Designing a nanobody against a glycine cleavage H protein

The starting design is a 124-residue nanobody modelled on the strands and loops of the lipoyl-binding domain of glycine cleavage system H protein from Anaeromyxobacter dehalogenans. All structures and binding effects here are computed rather than measured.

Target sequence: AIVVGITDFAQQQLGDVVYVELPDVGDPVKKGESFGVVESTKAVSELFAPISGKVIEVNDPLSDAPETINEDPYEEGWMITIE

Starting nanobody: EVQLVESGGGVVQPGGSLRLSCAASGFTLSRYLGYWYRQAAGIERELIASINRKGRLFYVDSVKGRFTISRDNSENTMYLQMNSLRAEDTGLYYCTARRYRRGLGRITIEEEYWGQGTLVTVSS

This is the structural model for those sequences.
């Protein structure tokens, strides 16, 4: 399984994250295609899948606390897990 | 015809209040993510407040506690109540509605609508 999120550099470039649109558990994802969207005060950016597979876990708390992506992009700010 | 129309802008003294309206026609606003953006002279347009489909609210720090975004589904209209206005709040205010499409392993922007803007001037 692969855990997917964005880098510290990417969250710095985006600015304050205000919304994420993520898939549901069970959804297919396709390598190189957008699996979701992150919105910040500055921009709306697509999130691209690094591999094809099925979403087996989604970080549901991000819907209520998207700023977690800015605060801790590598640990609490994870987004989805792909099998 | 699909459109968003802002109204309620004007000239107000510091400390005053204004209520901006964003009326949607041709689509159901509550099925979209809703936003207010602000553009001051010489500065890039930036998000100041948003409301998602479930009613979760976001505000930038500079307006938190002073501005309130809301949506009235029966009137198909989104609002921005602006209190305790300051000179730095002067600018052109835009409302936006956005919806994403899901399917076939991707999420993309399906529709995005912008209003024409309504001017707010805070001066003594």
């Amino acid at each position: 399984a692969i855990v997917v999120g964005i880098t510290d550099f990417a969250q710095q470039q985006l600015g304050d994250v205000v919304y994420v649109e993520l898939p549901d558990v069970g959804d297919p994802v396709k390598k190189g295609e957008s699996f979701g969207v992150v919105e910040s005060t500055k921009a709306v950016s697509e999130l691209f899948a690094p591999i094809s597979g099925k979403v087996i876990e989604v970080n549901d708390p991000l819907s209520d606390a998207p700023e977690t992506i800015n605060e801790d992009p590598y640990e609490e700010g994870w987004m989805i897990t792909i099998e | 015809e699909v459109q968003l129309v802002e109204s309620g802008g004007g000239v107000v003294q510091p400390g005053g209040s204004l209520r901006l309206s964003c009326a949607a026609s041709g689509f159901t606003l509550s099925r979209y993510l809703g936003y207010w953006y602000r553009q001051a002279a010489g500065i890039e347009r930036e998000l100041i407040a948003s409301i998602n489909r479930k009613g979760r609210l976001f505000y930038v720090d500079s307006v938190k506690g002073r501005f309130t975004i809301s949506r009235d589904n029966s009137e198909n209209t989104m609002y921005l109540q602006m209190n305790s206005l300051r000179a730095e709040d002067t600018g052109l205010y835009y409302c936006t509605a956005r919806r994403y499409r899901r399917g076939l392993g991707r999420i993309t922007i399906e529709e995005e609508y912008w209003g024409q803007g309504t001017l707010v001037t805070v001066s003594s």

Numbering is sequential along each chain and follows no antibody scheme. The binder's CDR3 loop lies across an acidic surface, with Arg98 and Tyr100 meeting target Glu39, Arg102 pairing with target Glu21 and Asp24, and Ile107 nestling beside target Pro23 and Phe35. From CDR1, Tyr35 also reaches target Glu39, while framework residues Leu47 and Phe58 rest on target Val18 and Thr41. Each candidate mutates the running best, initially this design, and is compared with it.

What does I107Y do in CDR3? Prediction: the candidate ranks lower. Tyrosine touches the same target residues as isoleucine (Glu21, Leu22, Pro23, Phe35 and Gly36), but its backbone no longer hydrogen-bonds to target Ser34. The larger ring may push the loop out of position.

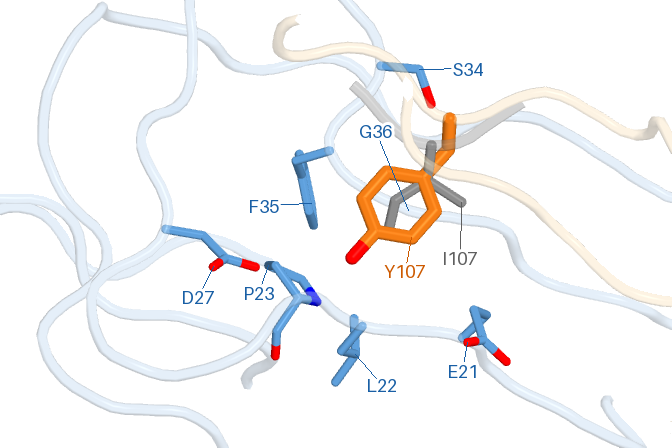
I107Y near target Pro23, Ser34 and Phe35, with the old side chain gray, the new one orange and target residues blue. In every panel, a dashed line is a polar contact in that particular model; the text counts only contacts that most of the models share.

How does R98Y in CDR3 fare? Prediction: it is strongly disfavored by the calculation. Arginine forms a salt bridge with target Glu39, which a neutral, rigid tyrosine cannot reproduce. The mutant cannot be placed reliably on the target, so its contacts are unknown.

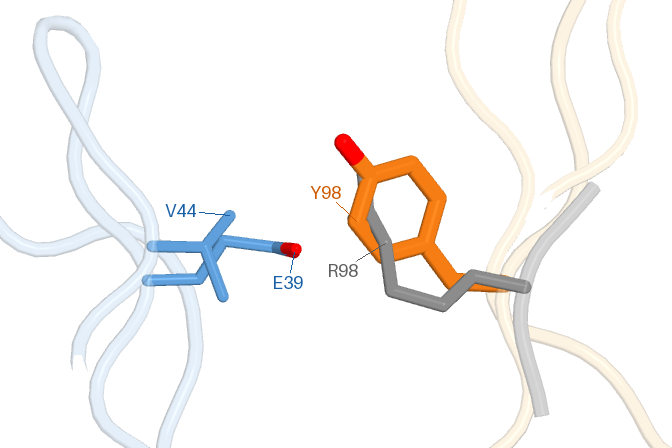
R98Y beside target Glu39 and Val44.

What about R98H at the same position? Prediction: the ranking is about the same, and the running best stays. Histidine replaces the salt bridge to target Glu39 with a hydrogen bond. A well-placed polar contact may therefore serve here, although contacts elsewhere shift too.

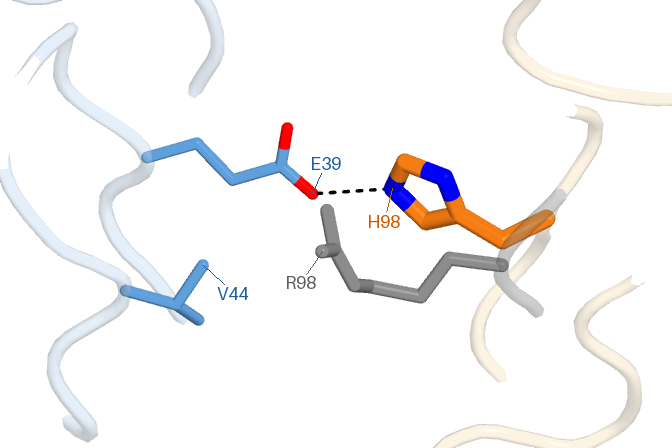
R98H with target Glu39 and Val44.

What follows from L33N in CDR1? Prediction: computed affinity rises, and this becomes the running best. Asparagine lies against target Tyr19 just as leucine does, so the contacts do not explain the gain. A polar amide may simply suit the neighborhood of target Glu39 better.

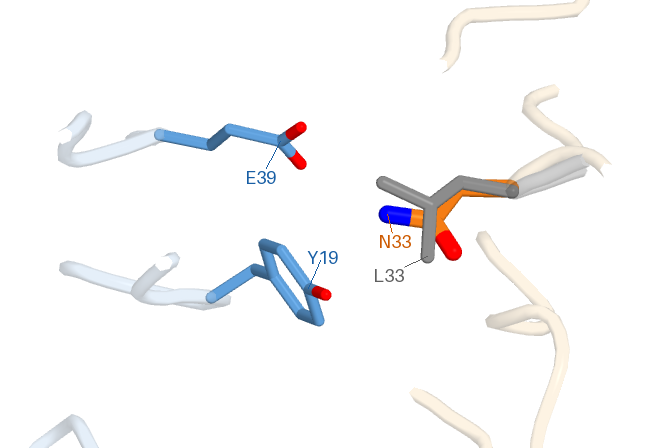
L33N near target Tyr19 and Glu39.

How does N52Y/F58W, spanning CDR2 and its flank, compare? Prediction: it ranks far lower. In the running best, binder Asn52 touches target Tyr19, and binder Phe58 touches target Val18 and Thr41. No dependable binding arrangement emerges once both are enlarged. Crowding is plausible, but neither mutation can be singled out.

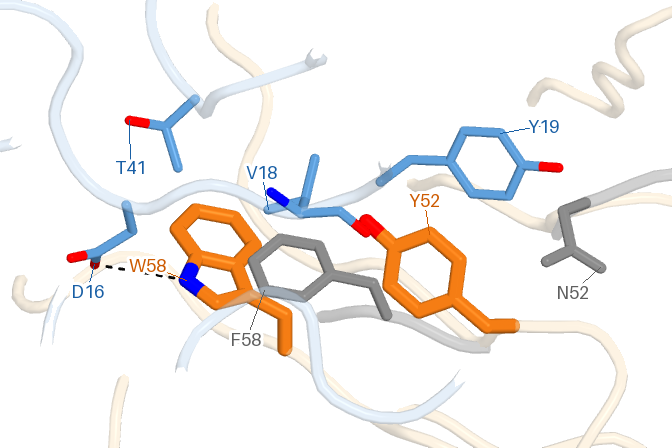
N52Y/F58W around target Val18, Tyr19 and Thr41.

What is the effect of R106T/E111D in CDR3? Prediction: the pair is favored by the calculation and joins L33N in the running best. Threonine keeps arginine's packing against target Glu33, while neither acid at binder position 111 makes a lasting contact.

Elsewhere, binder Glu44 gains a salt bridge to target Lys42, and binder Leu104 and Thr108 settle against target Pro28 and Glu46, respectively. Some packing on target Val18 and Tyr19 is lost. This suggests a shift in how the nanobody sits, with the share of each mutation unresolved.

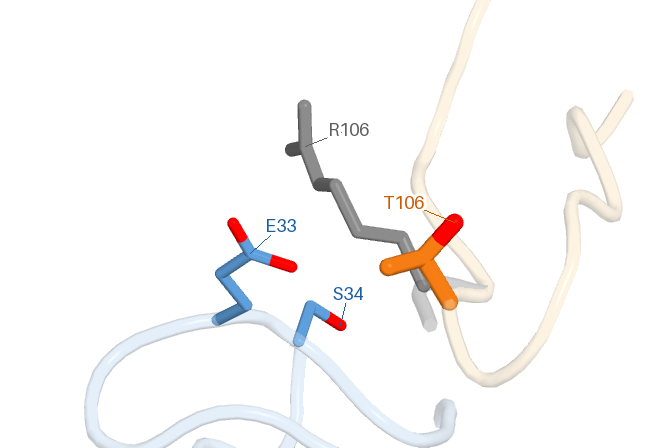
R106T beside target Glu33 and Ser34.

Where does the CDR3 pair R98S/T106F land? Prediction: it ranks far below the running best. Serine is probably too short to replace arginine against target Glu39 and Val44, and phenylalanine adds bulk where threonine meets target Glu33. The modelled complex is too uncertain to show which matters.

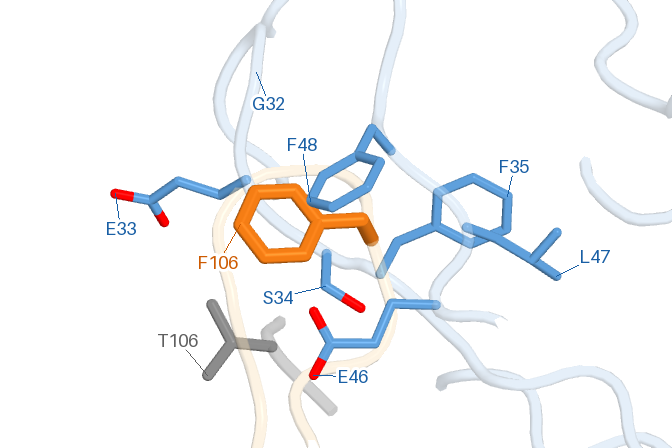
T106F laid onto the earlier design's pose, near target Glu33, Ser34 and Phe48.

What happens with F58S at the edge of CDR2? Prediction: modelled affinity falls. Phenylalanine covers target Val18, whereas serine makes no persistent contact. The small hydroxyl side chain probably leaves this hydrophobic spot less well buried.

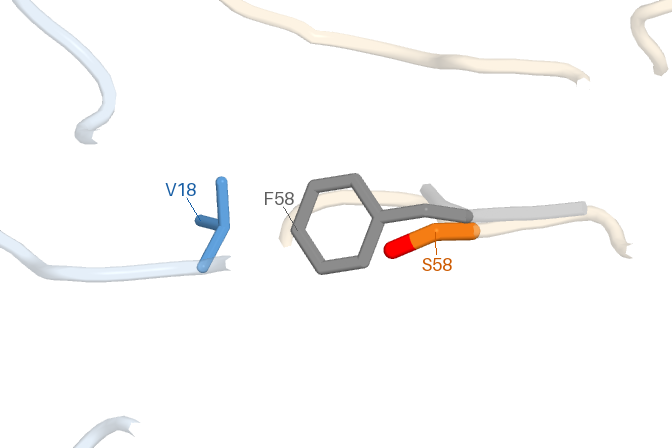
F58S next to target Val18.

How does the complex respond to Y100N in CDR3? Prediction: the mutation is expected to destabilize it greatly. Tyrosine spreads over target Val37, Glu39 and Val44 and hydrogen-bonds to that glutamate. Asparagine has neither its reach nor its broad ring, a likely reason why no convincing placement is found.

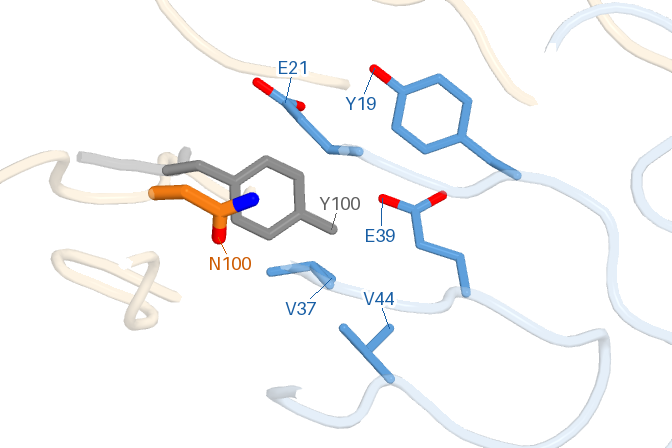
Y100N superimposed on the earlier design's pose, with target Val37, Glu39 and Val44.

What comes of Y35R in CDR1? Prediction: computed affinity falls sharply. Tyrosine both packs against and hydrogen-bonds to target Glu39, and arginine substitutes a salt bridge. Meanwhile, binder Glu44 loses its pairing with target Lys42, and binder Ile109 loses its packing on target Glu46. Complementary charge apparently cannot make up for the fit of the ring.

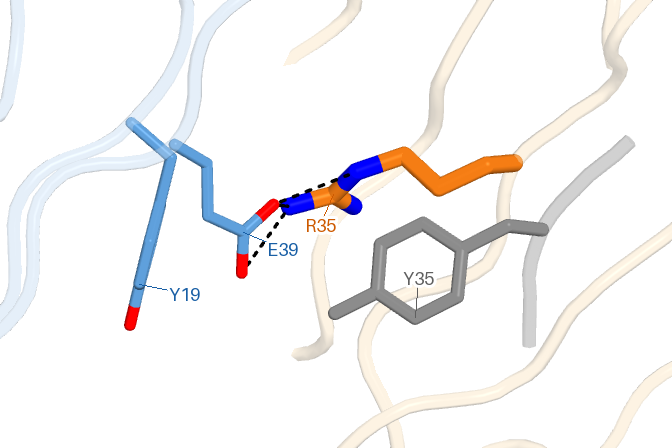
Y35R near target Tyr19 and Glu39.

Where does R56N in CDR2 rank? Prediction: it is roughly level with the running best and is not carried forward. Arginine only grazes target Ser63, and asparagine has no regular partner, consistent with a peripheral position that contributes little.

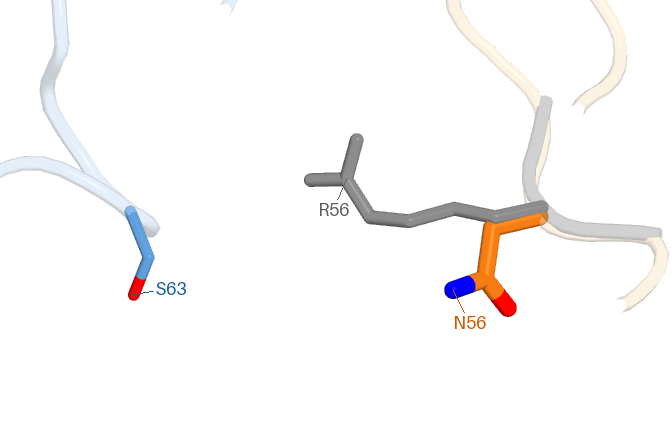
R56N beside target Ser63.

What does Y100I/L104Y do in CDR3? Prediction: the calculation disfavors it. Isoleucine touches target Glu21 and Val37 but lacks tyrosine's contacts with target Glu39 and Val44, and binder Arg98 also loses its salt bridge. At binder position 104, tyrosine rests on target Pro28 as leucine does. The losses around target Glu39 are a plausible cause, though the mutations are not separated.

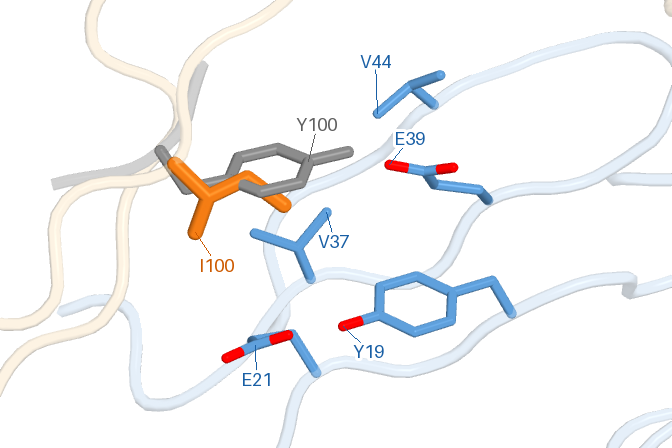
Y100I among target Glu21, Val37, Glu39 and Val44.

How does I107S in CDR3 compare? Prediction: it ranks much lower. Serine retains a backbone hydrogen bond to target Ser34 and touches target Gly36, but gives up isoleucine's packing on target Glu21, Leu22, Pro23 and Phe35. It seems too small and polar to fill this site.

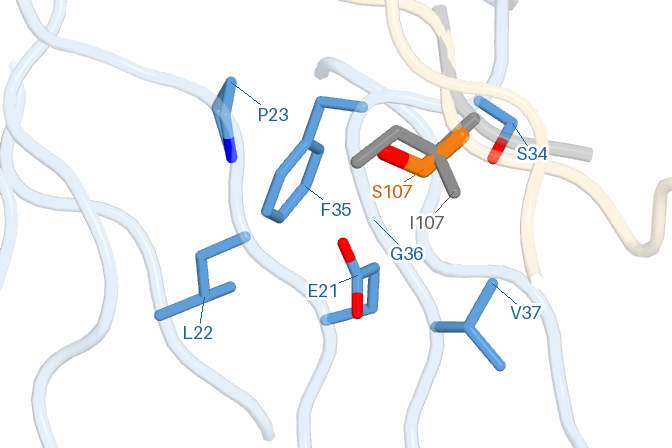
I107S with target Glu21 to Pro23 and Ser34 to Val37.

And what of I107M? Prediction: modelled affinity falls steeply. Methionine preserves the hydrogen bonds to target Ser34 and most of the packing, but loses target Pro23. Its binder neighbors Thr108 and Ile109 also lose packing on target Glu46 and Val44, respectively. Isoleucine's compact, branched shape may matter beyond hydrophobicity alone.

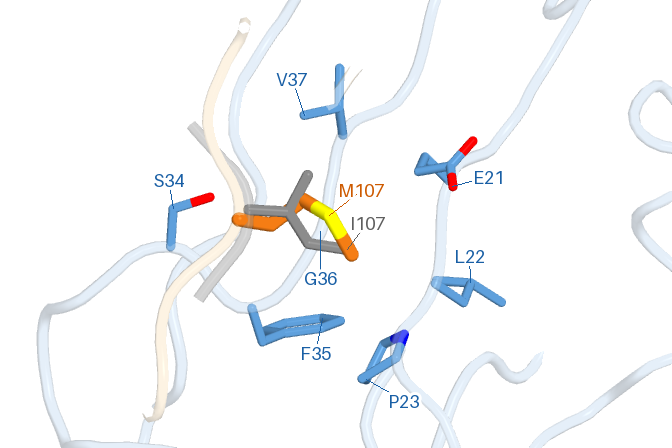
I107M near target Pro23, Ser34 and Phe35.

What is the result of R98K in CDR3? Prediction: it is expected to destabilize the complex substantially. Lysine keeps the positive charge but only brushes target Glu39 and Val44, where arginine supplies a salt bridge and packing. Given that histidine is tolerated in the starting design, contact geometry seems more important than charge alone.

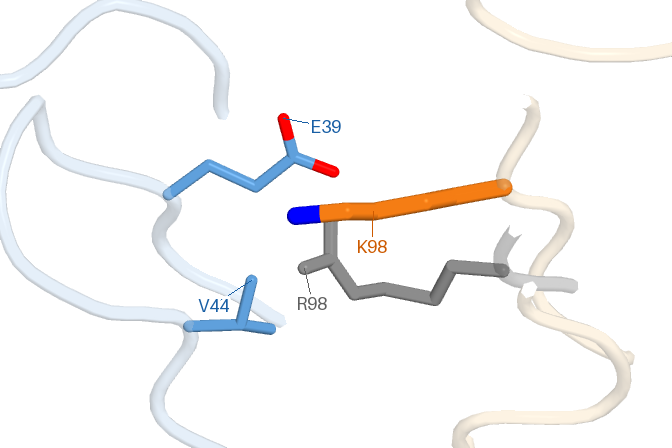
R98K beside target Glu39 and Val44.

How does Y100N/I109M in CDR3 fare? Prediction: the pair is heavily disfavored by the calculation. It removes the tyrosine bonded to target Glu39 and replaces an isoleucine lying on target Val44 and Glu46. No trustworthy arrangement results. Y100N alone already ranks far lower, so little can be learned about methionine here.

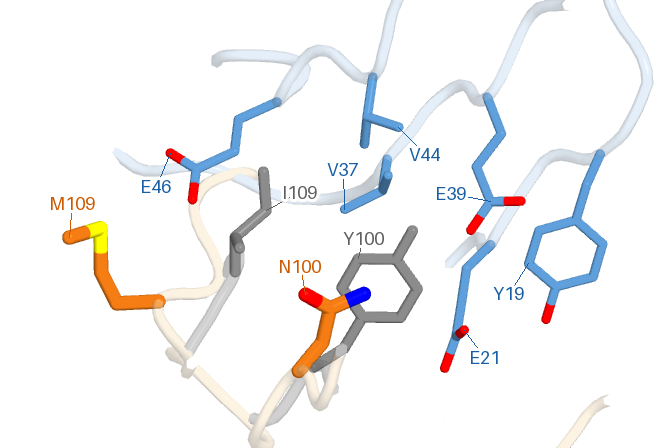
Y100N/I109M placed on the earlier design's pose, with target Val37, Glu39, Val44 and Glu46.

What follows from R98M/L104Y in CDR3? Prediction: the candidate ranks lower. Methionine maintains packing on target Val44 but cannot form arginine's salt bridge to target Glu39, while tyrosine keeps leucine's contact with target Pro28. The missing polar interaction may be responsible, although a cost from L104Y cannot be excluded.

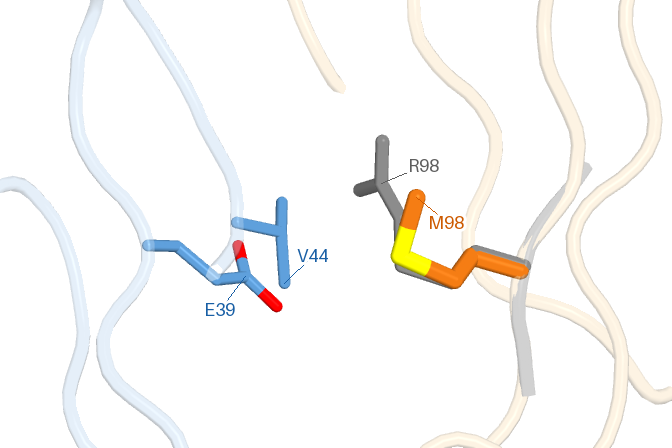
R98M near target Glu39 and Val44.

What happens when F58L/G105M alters both the CDR2 region and CDR3? Prediction: computed affinity falls. Leucine still touches target Val18. Methionine lies against target Pro28, Val29 and Lys30, in an area that glycine only skims. However, binder Arg102 loses its salt bridge to target Asp24, and binder Leu104 leaves target Pro28. The added bulk may displace useful contacts, but the smaller side chain at binder position 58 could also contribute.

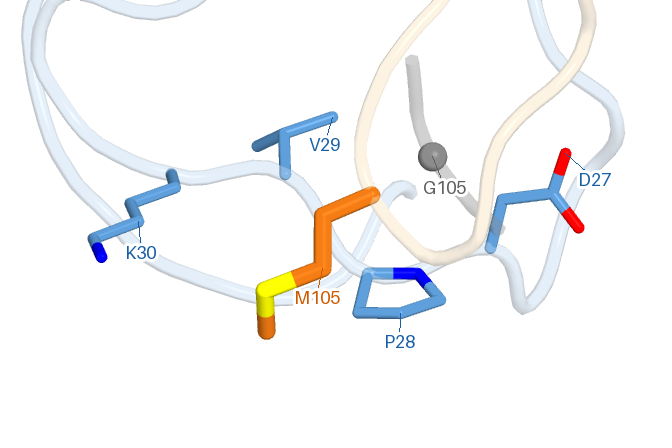
G105M alongside target Asp27, Pro28, Val29 and Lys30.

What does N52W do in CDR2? Prediction: it is expected to stabilize the complex and becomes the running best. Asparagine has no consistent contact at this stage, whereas tryptophan covers target Val18 and Tyr19 and hydrogen-bonds to target Glu39. Its broad ring and NH donor appear to suit a hydrophobic patch bordering an acid, even though binder Glu44 loses its salt bridge to target Lys42.

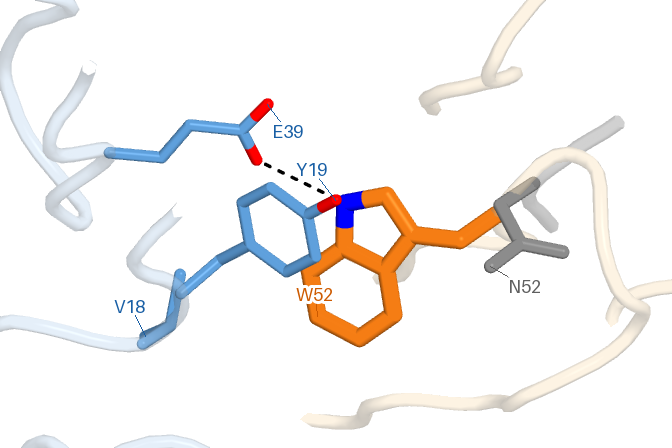
N52W with target Val18, Tyr19 and Glu39.

The overall best design carries L33N/N52W/R106T/E111D. It ranks far higher than the start, and its interface is predicted with confidence.

Final nanobody: EVQLVESGGGVVQPGGSLRLSCAASGFTLSRYNGYWYRQAAGIERELIASIWRKGRLFYVDSVKGRFTISRDNSENTMYLQMNSLRAEDTGLYYCTARRYRRGLGTITIEDEYWGQGTLVTVSS

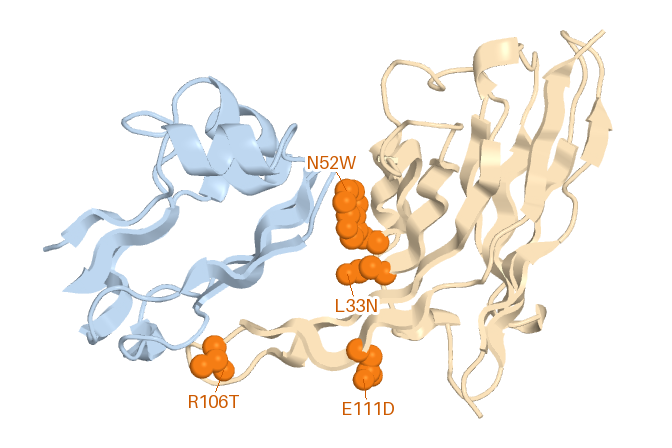
The whole final complex, with the target pale blue, the binder pale orange and side chains that differ from the start as orange spheres.

The predictions favor a binder that surrounds target Glu39 with well-placed hydrogen-bond donors that also provide packing: Tyr35, Trp52, Arg98 and Tyr100. They favor branched Ile107 against target Pro23 and Phe35, with its backbone bonded to target Ser34, and Phe58 over target Val18. Binder Asn33 and the Thr106/Asp111 pair are preferred for less clear reasons. In the final model, binder Arg102 also pairs with target Glu21 and Asp24, binder Leu47 holds target Thr41, and binder Ile109 lies on target Val44 and Glu46.

On the binder, the predictions argue against small polar residues at positions 58, 100 and 107, tyrosine or methionine at 107, and tyrosine at 98. They also disfavor arginine at 35 and lysine at 98, which suggests that even this acidic target rewards positive charge only where the side chain's shape fits.